Target (bacterial serine acetyltransferase, possibly one domain of it): MTDIEATFDGDPAAADKEEIIFAYPGLFAIFVYRIAHELYLRQIPMIPRMMTEYAHSRTGIDIHPGAQIGPWFFIDHGTGIVIGETTVIGSHVKLYQGVTLGALSPRAGHASLPGKRHPTVCDYVTIYSGASILGGETVIGEHSVVGGNAFLTGSVADNTRVVISAPETVFKNAH
Starting binder (a nanobody): EVQLVESGGGVVQPGGSLRLSCVASRILSSDNAMAWYRQTPGNQRDWLATIARGDSTNYADSVKGRFTVSRDNAKNTVYLQMNSLRPEDTALYYCRDMLRSYWGQGTLVTVSS

Co-folded model of the target and the binder:
């Protein structure tokens, strides 16, 4: 509800805004996740993951129903987002396409270990496209900005902007 | 609607310990992520610790090794054990339901000699 309420204001364009919920892949994926998460909390087998996999197939946005995501969650573009089962996200968080909130790889093909394997993203964080944030001990502090294509396996303090230095670009003749 | 009530604050000398409690007004899922924050006058609330599914925990660097979050789902209560307290730990302490962003009223902790 809060994700929808953020876009609603009651003026003559209100009907167009309500229609946007079902036309925008990010809002659709979040809507399905919210329902699936409630079923997941009630320990209903199979159905929550089937629901989020349906949304994943339609939108390219993979939100595990076990993730715990607070209100005012925004997805912009969204394709290629992965949010793992033990992720915790606060409020007013925005993600762009291709962002991974994932686990560190288990050694030699071991099954995932129990417990929290995915990161914590605190309030008012923005994570730009293609960034990977991995690990259950990883915490992104509030009001921080994670720049595009960042690769993080360690925590980030509050009010911090993470940027990647441009890699060296080499220009050669195509011939 | 869930209301959260913190308790256990008080005055303690540096190096001392306190245990804070947070009781929810209704039963929460045992898997809900719950967090502790603190606030000093004129500043925003600072995140301290989160307890999530399977009682997995994360801590802010400033309190790691000194504070421990835990919960007793039978009592619908989350705890913050604070050890080796310092004067800079003086603050109003809040608990929070991360899913719905409900907050308590806070409990005051004062660390002074």
């Amino acid at each position: 509800m809060t994700d929808i309420e953020a876009t609603f204001d009651g003026d003559p364009a209100a009907a167009d805004k309500e229609e946007i919920i079902f036309a925008y892949p990010g809002l659709f994926a979040i809507f399905v996740y919210r329902i699936a998460h409630e079923l997941y909390l009630r320990q209903i087998p199979m159905i929550p993951r089937m629901m989020t996999e349906y949304a994943h197939s339609r939108t390219g946005i993979d939100i595990h129903p076990g993730a715990q995501i607070g209100p005012w969650f925004f997805i912009d573009h969204g394709t290629g987002i992965v949010i793992g089962e033990t992720t915790v996200i606060g409020s007013h968080v925005k993600l762009y396409q291709g962002v991974t909130l994932g686990a560190l790889s288990p050694r030699a093909g071991h099954a995932s270990l129990p417990g929290k394997r995915h990161p914590t993203v605190c309030d008012y964080v923005t994570i730009y496209s293609g960034a990977s944030i991995l690990g259950g001990e990883t915490v992104i502090g509030e009001h921080s900005v994670v720049g595009g294509n960042a690769f993080l396996t360690g925590s980030v303090a509050d009010n911090t902007r993470v940027v990647i230095s441009a890699p060296e670009t080499v220009f050669k003749n195509a011939h | 609607e869930v209301q959260l009530v913190e308790s256990g604050g008080g005055v303690v000398q540096p190096g001392g310990s306190l245990r804070l409690s947070c009781v929810a007004s209704r039963i929460l899922s045992s898997d809900n992520a719950m967090a502790w924050y603190r606030q000093t006058p004129g500043n925003q609330r600072d995140w301290l610790a989160t307890i999530a599914r399977g009682d997995s925990t994360n801590y802010a660097d400033s309190v790691k090794g000194r504070f421990t979050v835990s919960r007793d789902n039978a009592k619908n209560t989350v705890y913050l054990q604070m050890n080796s307290l310092r004067p800079e730990d003086t603050a109003l302490y809040y608990c929070r339901d991360m899913l719905r962003s409900y907050w308590g009223q806070g409990t005051l902790v004062t660390v002074s000699s």

Serine acetyltransferase carries out the first step of cysteine synthesis in bacteria, moving an acetyl group onto serine. Residues are numbered sequentially along each chain as shown. Nothing here was measured at the bench: the structures and every effect on binding are computer predictions.

The site combined a helical stretch of the target, with H37, E38 and Y40, and several loops. Its loops offered nonpolar surface at P71, V88 and V139, acidic groups at E85, D123 and E142, and a basic one at K116. In the starting model, the binder's CDR1 lay by target Q68, with D31 and A33 both hydrogen-bonding to it through their backbones. In CDR2, R53 reached Y40, S56 reached K116, and N58 reached T120 and G136. In CDR3, R96 and R100 formed salt bridges with D123 and E38, while L99 packed against H37 and S101 against P71. From the framework, Q44 hydrogen-bonded to H143 and W47 packed on C122 and V139, but D46 sat near the like-charged E142 and D158.

Trial 1 made the replacement M98->T in CDR3. M98 made only light contact with target G70, P71, V88 and G90. The variant was expected to be a much weaker binder than the starting design, which stayed the best design so far. The model could not place T98 with confidence. Threonine is smaller and more polar, so it probably suited this largely nonpolar patch less well.

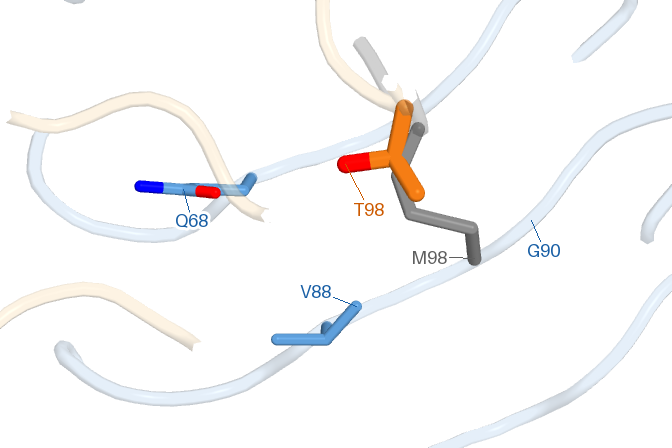
M98->T in the binder, laid onto the earlier design's pose, with the old side chain gray, the new one orange and target residues Q68, V88 and G90 blue. In every panel, a dashed line is a polar contact in that particular model; only those that persist from model to model count as bonds in the text.

Trial 2 combined S56->T in CDR2 with L99->P in CDR3. S56 hydrogen-bonded to the backbone of target K116 and packed on that residue; L99 packed on H37. This pair, too, was expected to be a much weaker binder, and it was not kept. Neither new residue had a reliable position. Proline's smaller side chain may have filled the space by H37 poorly, but the trial cannot separate the two replacements.

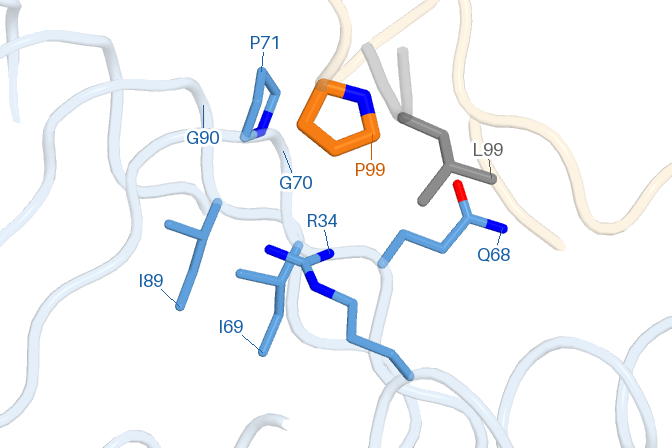
L99->P in the binder, laid onto the earlier design's pose, near target residues R34, Q68, I69, G70, P71, I89 and G90.

Trial 3 paired S29->G in CDR1 with S101->L in CDR3. S29 only grazed target L41, whereas S101 packed on P71. Again the prediction was a much weaker binder, and the starting design remained the best. The modelled interface was too uncertain to read new contacts from. Leucine's greater bulk beside P71 is one possible cause, though the loss belongs to the pair.

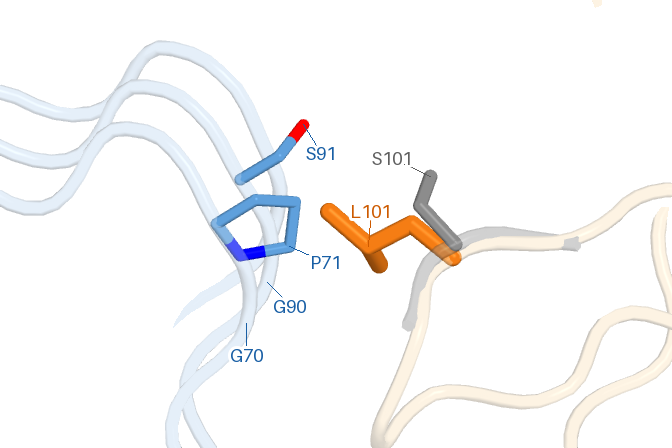
S101->L in the binder, laid onto the earlier design's pose, near target residues G70, P71, G90 and S91.

Trial 4 tested D31->A alone, in CDR1. D31 hydrogen-bonded to target Q68 through its backbone, not its side chain. The alanine variant was expected to be a much weaker binder and was set aside. No dependable contact could be assigned to A31. Alanine still has a backbone able to hydrogen-bond, so the listed contact does not explain the drop; the lost negative charge may matter.

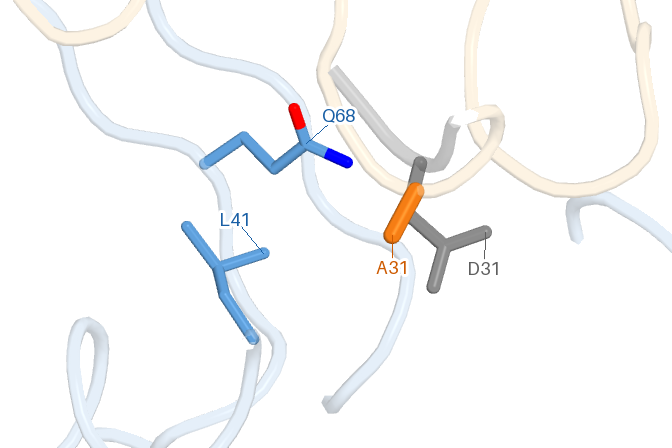
D31->A in the binder, near target residues L41 and Q68.

Trial 5 joined S29->N in CDR1 to R100->Q in CDR3. S29 lightly touched target L41, and R100 formed a salt bridge with E38. The variant was expected to bind about as well as the best design so far, which was retained. N29 had no steady contact, and Q100 only brushed P71. Elsewhere, hydrogen bonds from R53 to Y40 and from N58 to T120 disappeared, while Q44 gained one to N159 and L99 moved its packing from H37 to Q68 and I69. These gains may have offset the lost salt bridge.

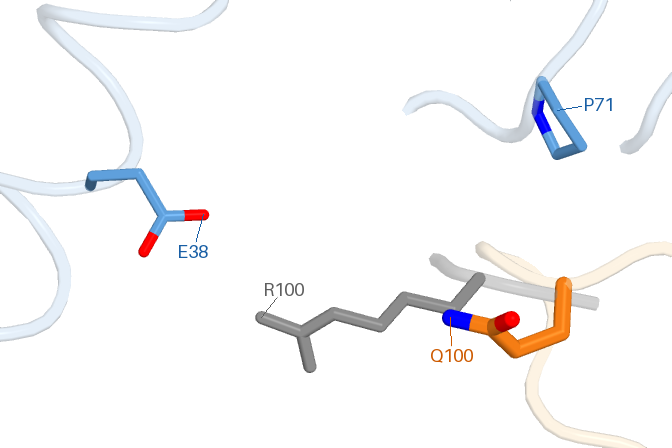
R100->Q in the binder, near target residues E38 and P71.

Trial 6 brought together R53->P in CDR2 and L99->H in CDR3. R53 hydrogen-bonded to target Y40, packed on it, and reached the backbones of G66 and E85; L99 packed on H37. The result was expected to be a much weaker binder, so the starting design was still the one to beat. Neither replacement was placed with confidence. Proline has no charged or hydrogen-bonding side chain to stand in for arginine's, a likely part of the loss, but histidine's share is unknown.

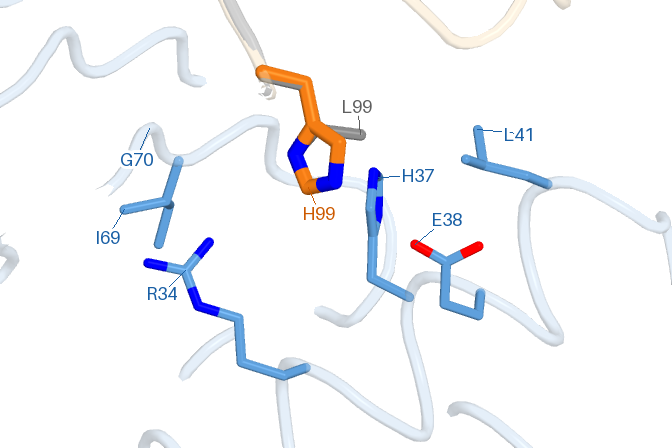
L99->H in the binder, laid onto the earlier design's pose, near target residues R34, H37, E38, L41, I69 and G70.

Trial 7 combined R53->K in CDR2 with R100->Y in CDR3. R53 had the contacts with Y40, G66 and E85 just described, and R100 its salt bridge with E38. This variant was expected to be a stronger binder and became the best design so far. K53 kept a hydrogen bond to Y40 and formed a salt bridge with E85, while Y100 hydrogen-bonded to E38. Lysine's positive charge suits acidic E85, but the trial alone does not show which replacement helped.

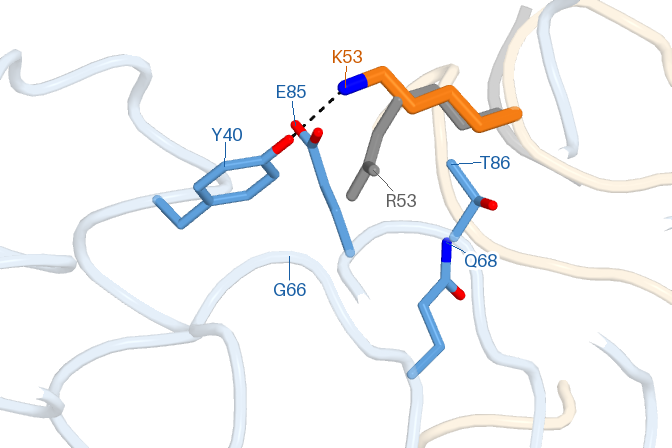
R53->K in the binder, near target residues Y40, G66, Q68, E85 and T86.

Trial 8 added N32->L in CDR1 to that design. N32 made slight contact with target L41 and Q68. The leucine variant was expected to be a stronger binder still, and it was carried forward. Yet L32 only skimmed Q68, so the contacts do not account for the gain.

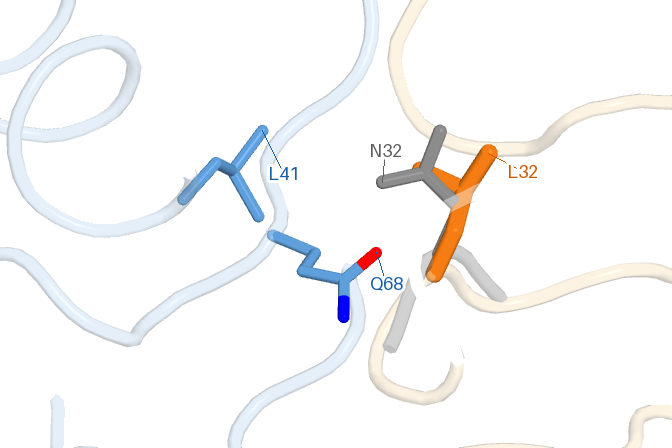
N32->L in the binder, near target residues L41 and Q68.

Trial 9 replaced two CDR2 residues, S56->P and N58->Y. S56 hydrogen-bonded to the backbone of target K116 and packed on it; N58 hydrogen-bonded to T120 and to the backbone of G136, and packed on V139. The double variant was expected to be a much weaker binder and was dropped. The model gave no trustworthy placement for either residue. Proline's side chain cannot hydrogen-bond as serine's does, which may have contributed, but tyrosine's effect was not isolated.

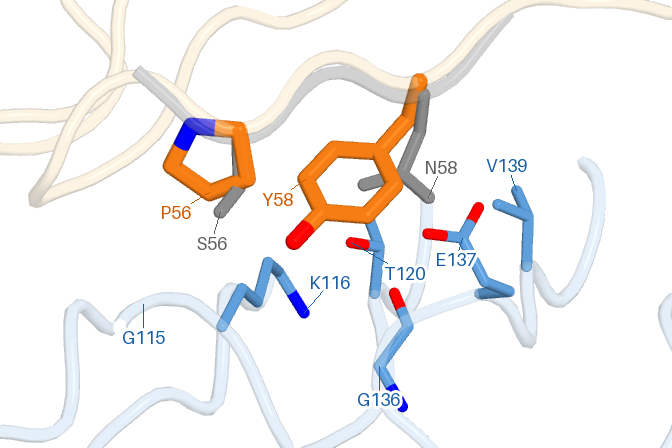
S56->P and N58->Y in the binder, laid onto the earlier design's pose, near target residues G115, K116, T120, G136, E137 and V139.

Trial 10 made L32->N/Y100->R, returning both positions to their starting residues while keeping K53. L32 lightly touched target Q68; Y100 hydrogen-bonded to E38 and packed on it. Together the replacements were expected to make a much weaker binder, and the best design so far was unchanged. Their contacts could not be assigned reliably. Losing the tyrosine ring's packing may have hurt, but this pair does not divide the blame.

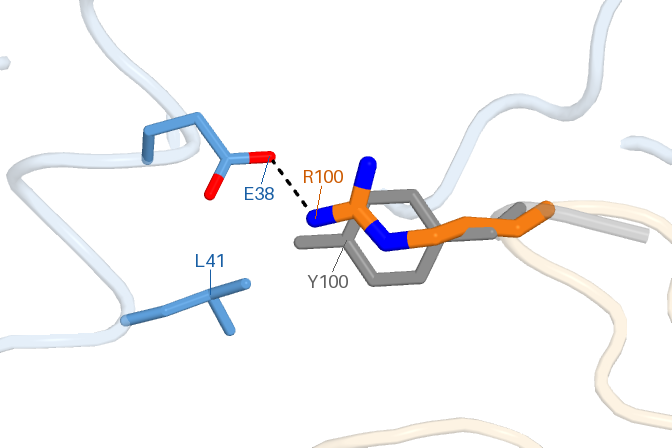
Y100->R in the binder, near target residues E38 and L41.

Trial 11 combined T57->I in CDR2 with M98->L in CDR3. T57 just met target E137, while M98 now packed on V88. The variant was expected to be a much weaker binder and was not adopted. Neither new side chain could be positioned with confidence. Leucine is nonpolar like methionine, so the contacts give no clear reason for so large a loss.

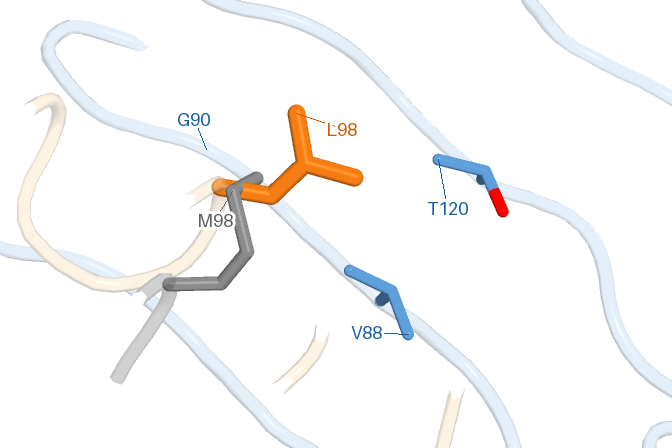
M98->L in the binder, near target residues V88, G90 and T120.

Trial 12 paired L32->I in CDR1 with Y100->R in CDR3. L32 lightly touched target Q68, and Y100 hydrogen-bonded to E38 and packed on it. The pair was expected to be a weaker binder, though not drastically so, and did not displace the best. I32 kept the same light touch, and R100 formed a salt bridge with E38. The added charge pairing apparently did not make up for what was lost.

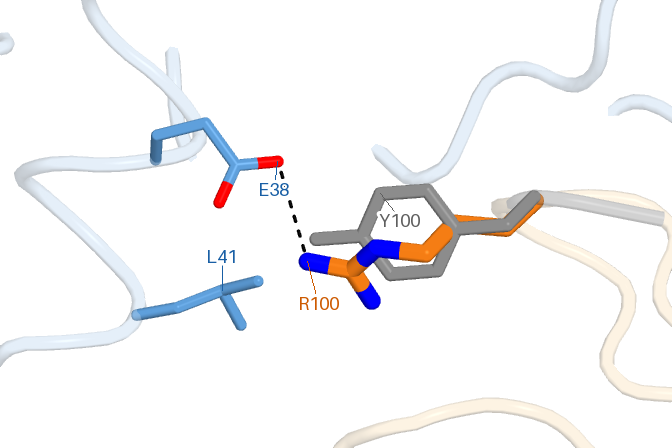
Y100->R in the binder, from the variant that also carries L32->I, near target residues E38 and L41.

Trial 13 tried D31->N alone. D31 still hydrogen-bonded to target Q68 through its backbone. The asparagine variant was expected to be a much weaker binder and went no further. N31 nevertheless kept that same backbone hydrogen bond, so the contacts do not explain the result. Asparagine is close in size but uncharged, which again points tentatively to the negative charge.

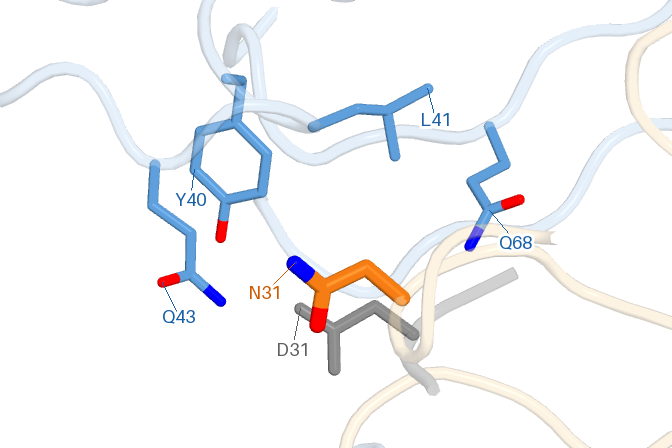
D31->N in the binder, near target residues Y40, L41, Q43 and Q68.

Trial 14 isolated Y100->R. Y100 hydrogen-bonded to target E38 and packed on it. On its own, the replacement was expected to give a weaker binder, so tyrosine was retained. R100 did form a salt bridge with E38, but its packing there was no longer seen. The aromatic ring's packing was probably worth more here than the extra charge.

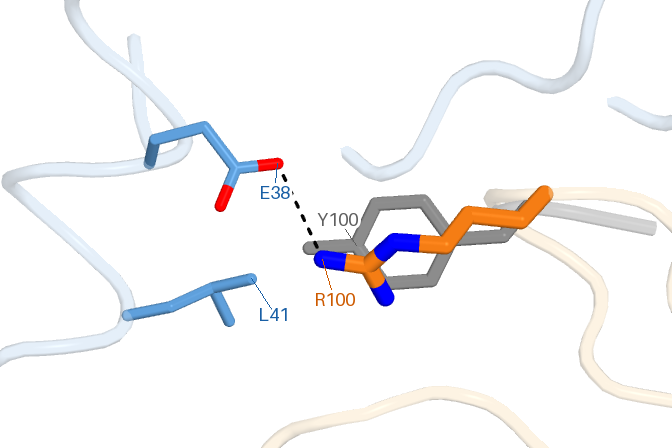
Y100->R in the binder as a single replacement, near target residues E38 and L41.

Trial 15 combined D31->T in CDR1 with R96->G in CDR3. D31 made its backbone hydrogen bond to target Q68, and R96 formed a salt bridge with D123. The variant was expected to be a much weaker binder, leaving the best design in place. Neither new residue had a dependable pose. Glycine has no side chain to pair with D123's charge, a likely contributor, although D31 changed at the same time.

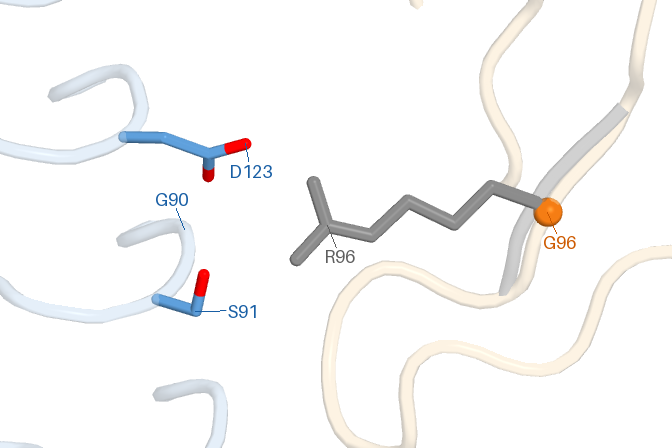
R96->G in the binder, laid onto the earlier design's pose, near target residues G90, S91 and D123.

The best design overall was the one from trial 8, carrying R53->K, R100->Y and N32->L. It was expected to be a much stronger binder than the starting design, with moderate confidence in its modelled interface.

Best design overall: EVQLVESGGGVVQPGGSLRLSCVASRILSSDLAMAWYRQTPGNQRDWLATIAKGDSTNYADSVKGRFTVSRDNAKNTVYLQMNSLRPEDTALYYCRDMLYSYWGQGTLVTVSS

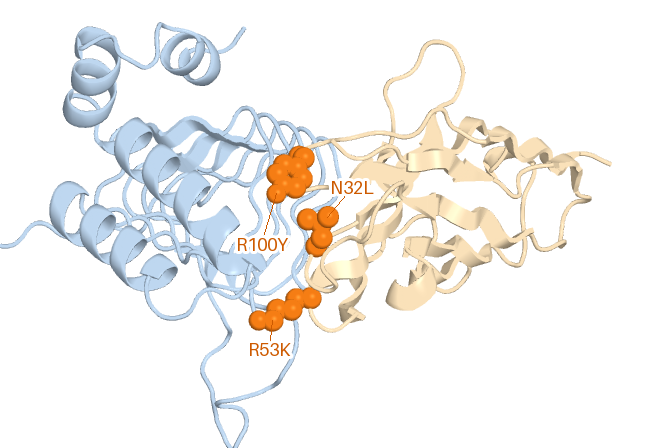
The whole complex, with the target pale blue, the binder pale orange and the side chains that differ from the start shown as orange spheres.

For this target, the predictions favor a binder that meets the acidic groups with matched partners. At position 100, tyrosine was preferred to arginine beside E38, as the single replacement showed. At 53, lysine can serve both Y40 and E85, but its benefit was never separated from that of Y100. R96 opposite D123 is best kept, with the caution that its removal was tested only alongside a change at D31.

D31 itself should stay: alanine and asparagine each brought a large predicted loss alone, even though its listed contact runs through the backbone. Leucine is favored at 32 over asparagine, for reasons the contacts do not show. A nonpolar side chain is the natural choice at 98, facing V88, but methionine is the safest; threonine fared badly alone, and leucine did so in a pair. L99, beside H37 and Q68, also looks worth keeping, as do the small S101 at P71 and the hydrogen-bonding S56 and N58 near K116, T120 and G136. Evidence at those four positions comes only from combined replacements. D46, near like-charged E142, was never varied, so its effect remains open.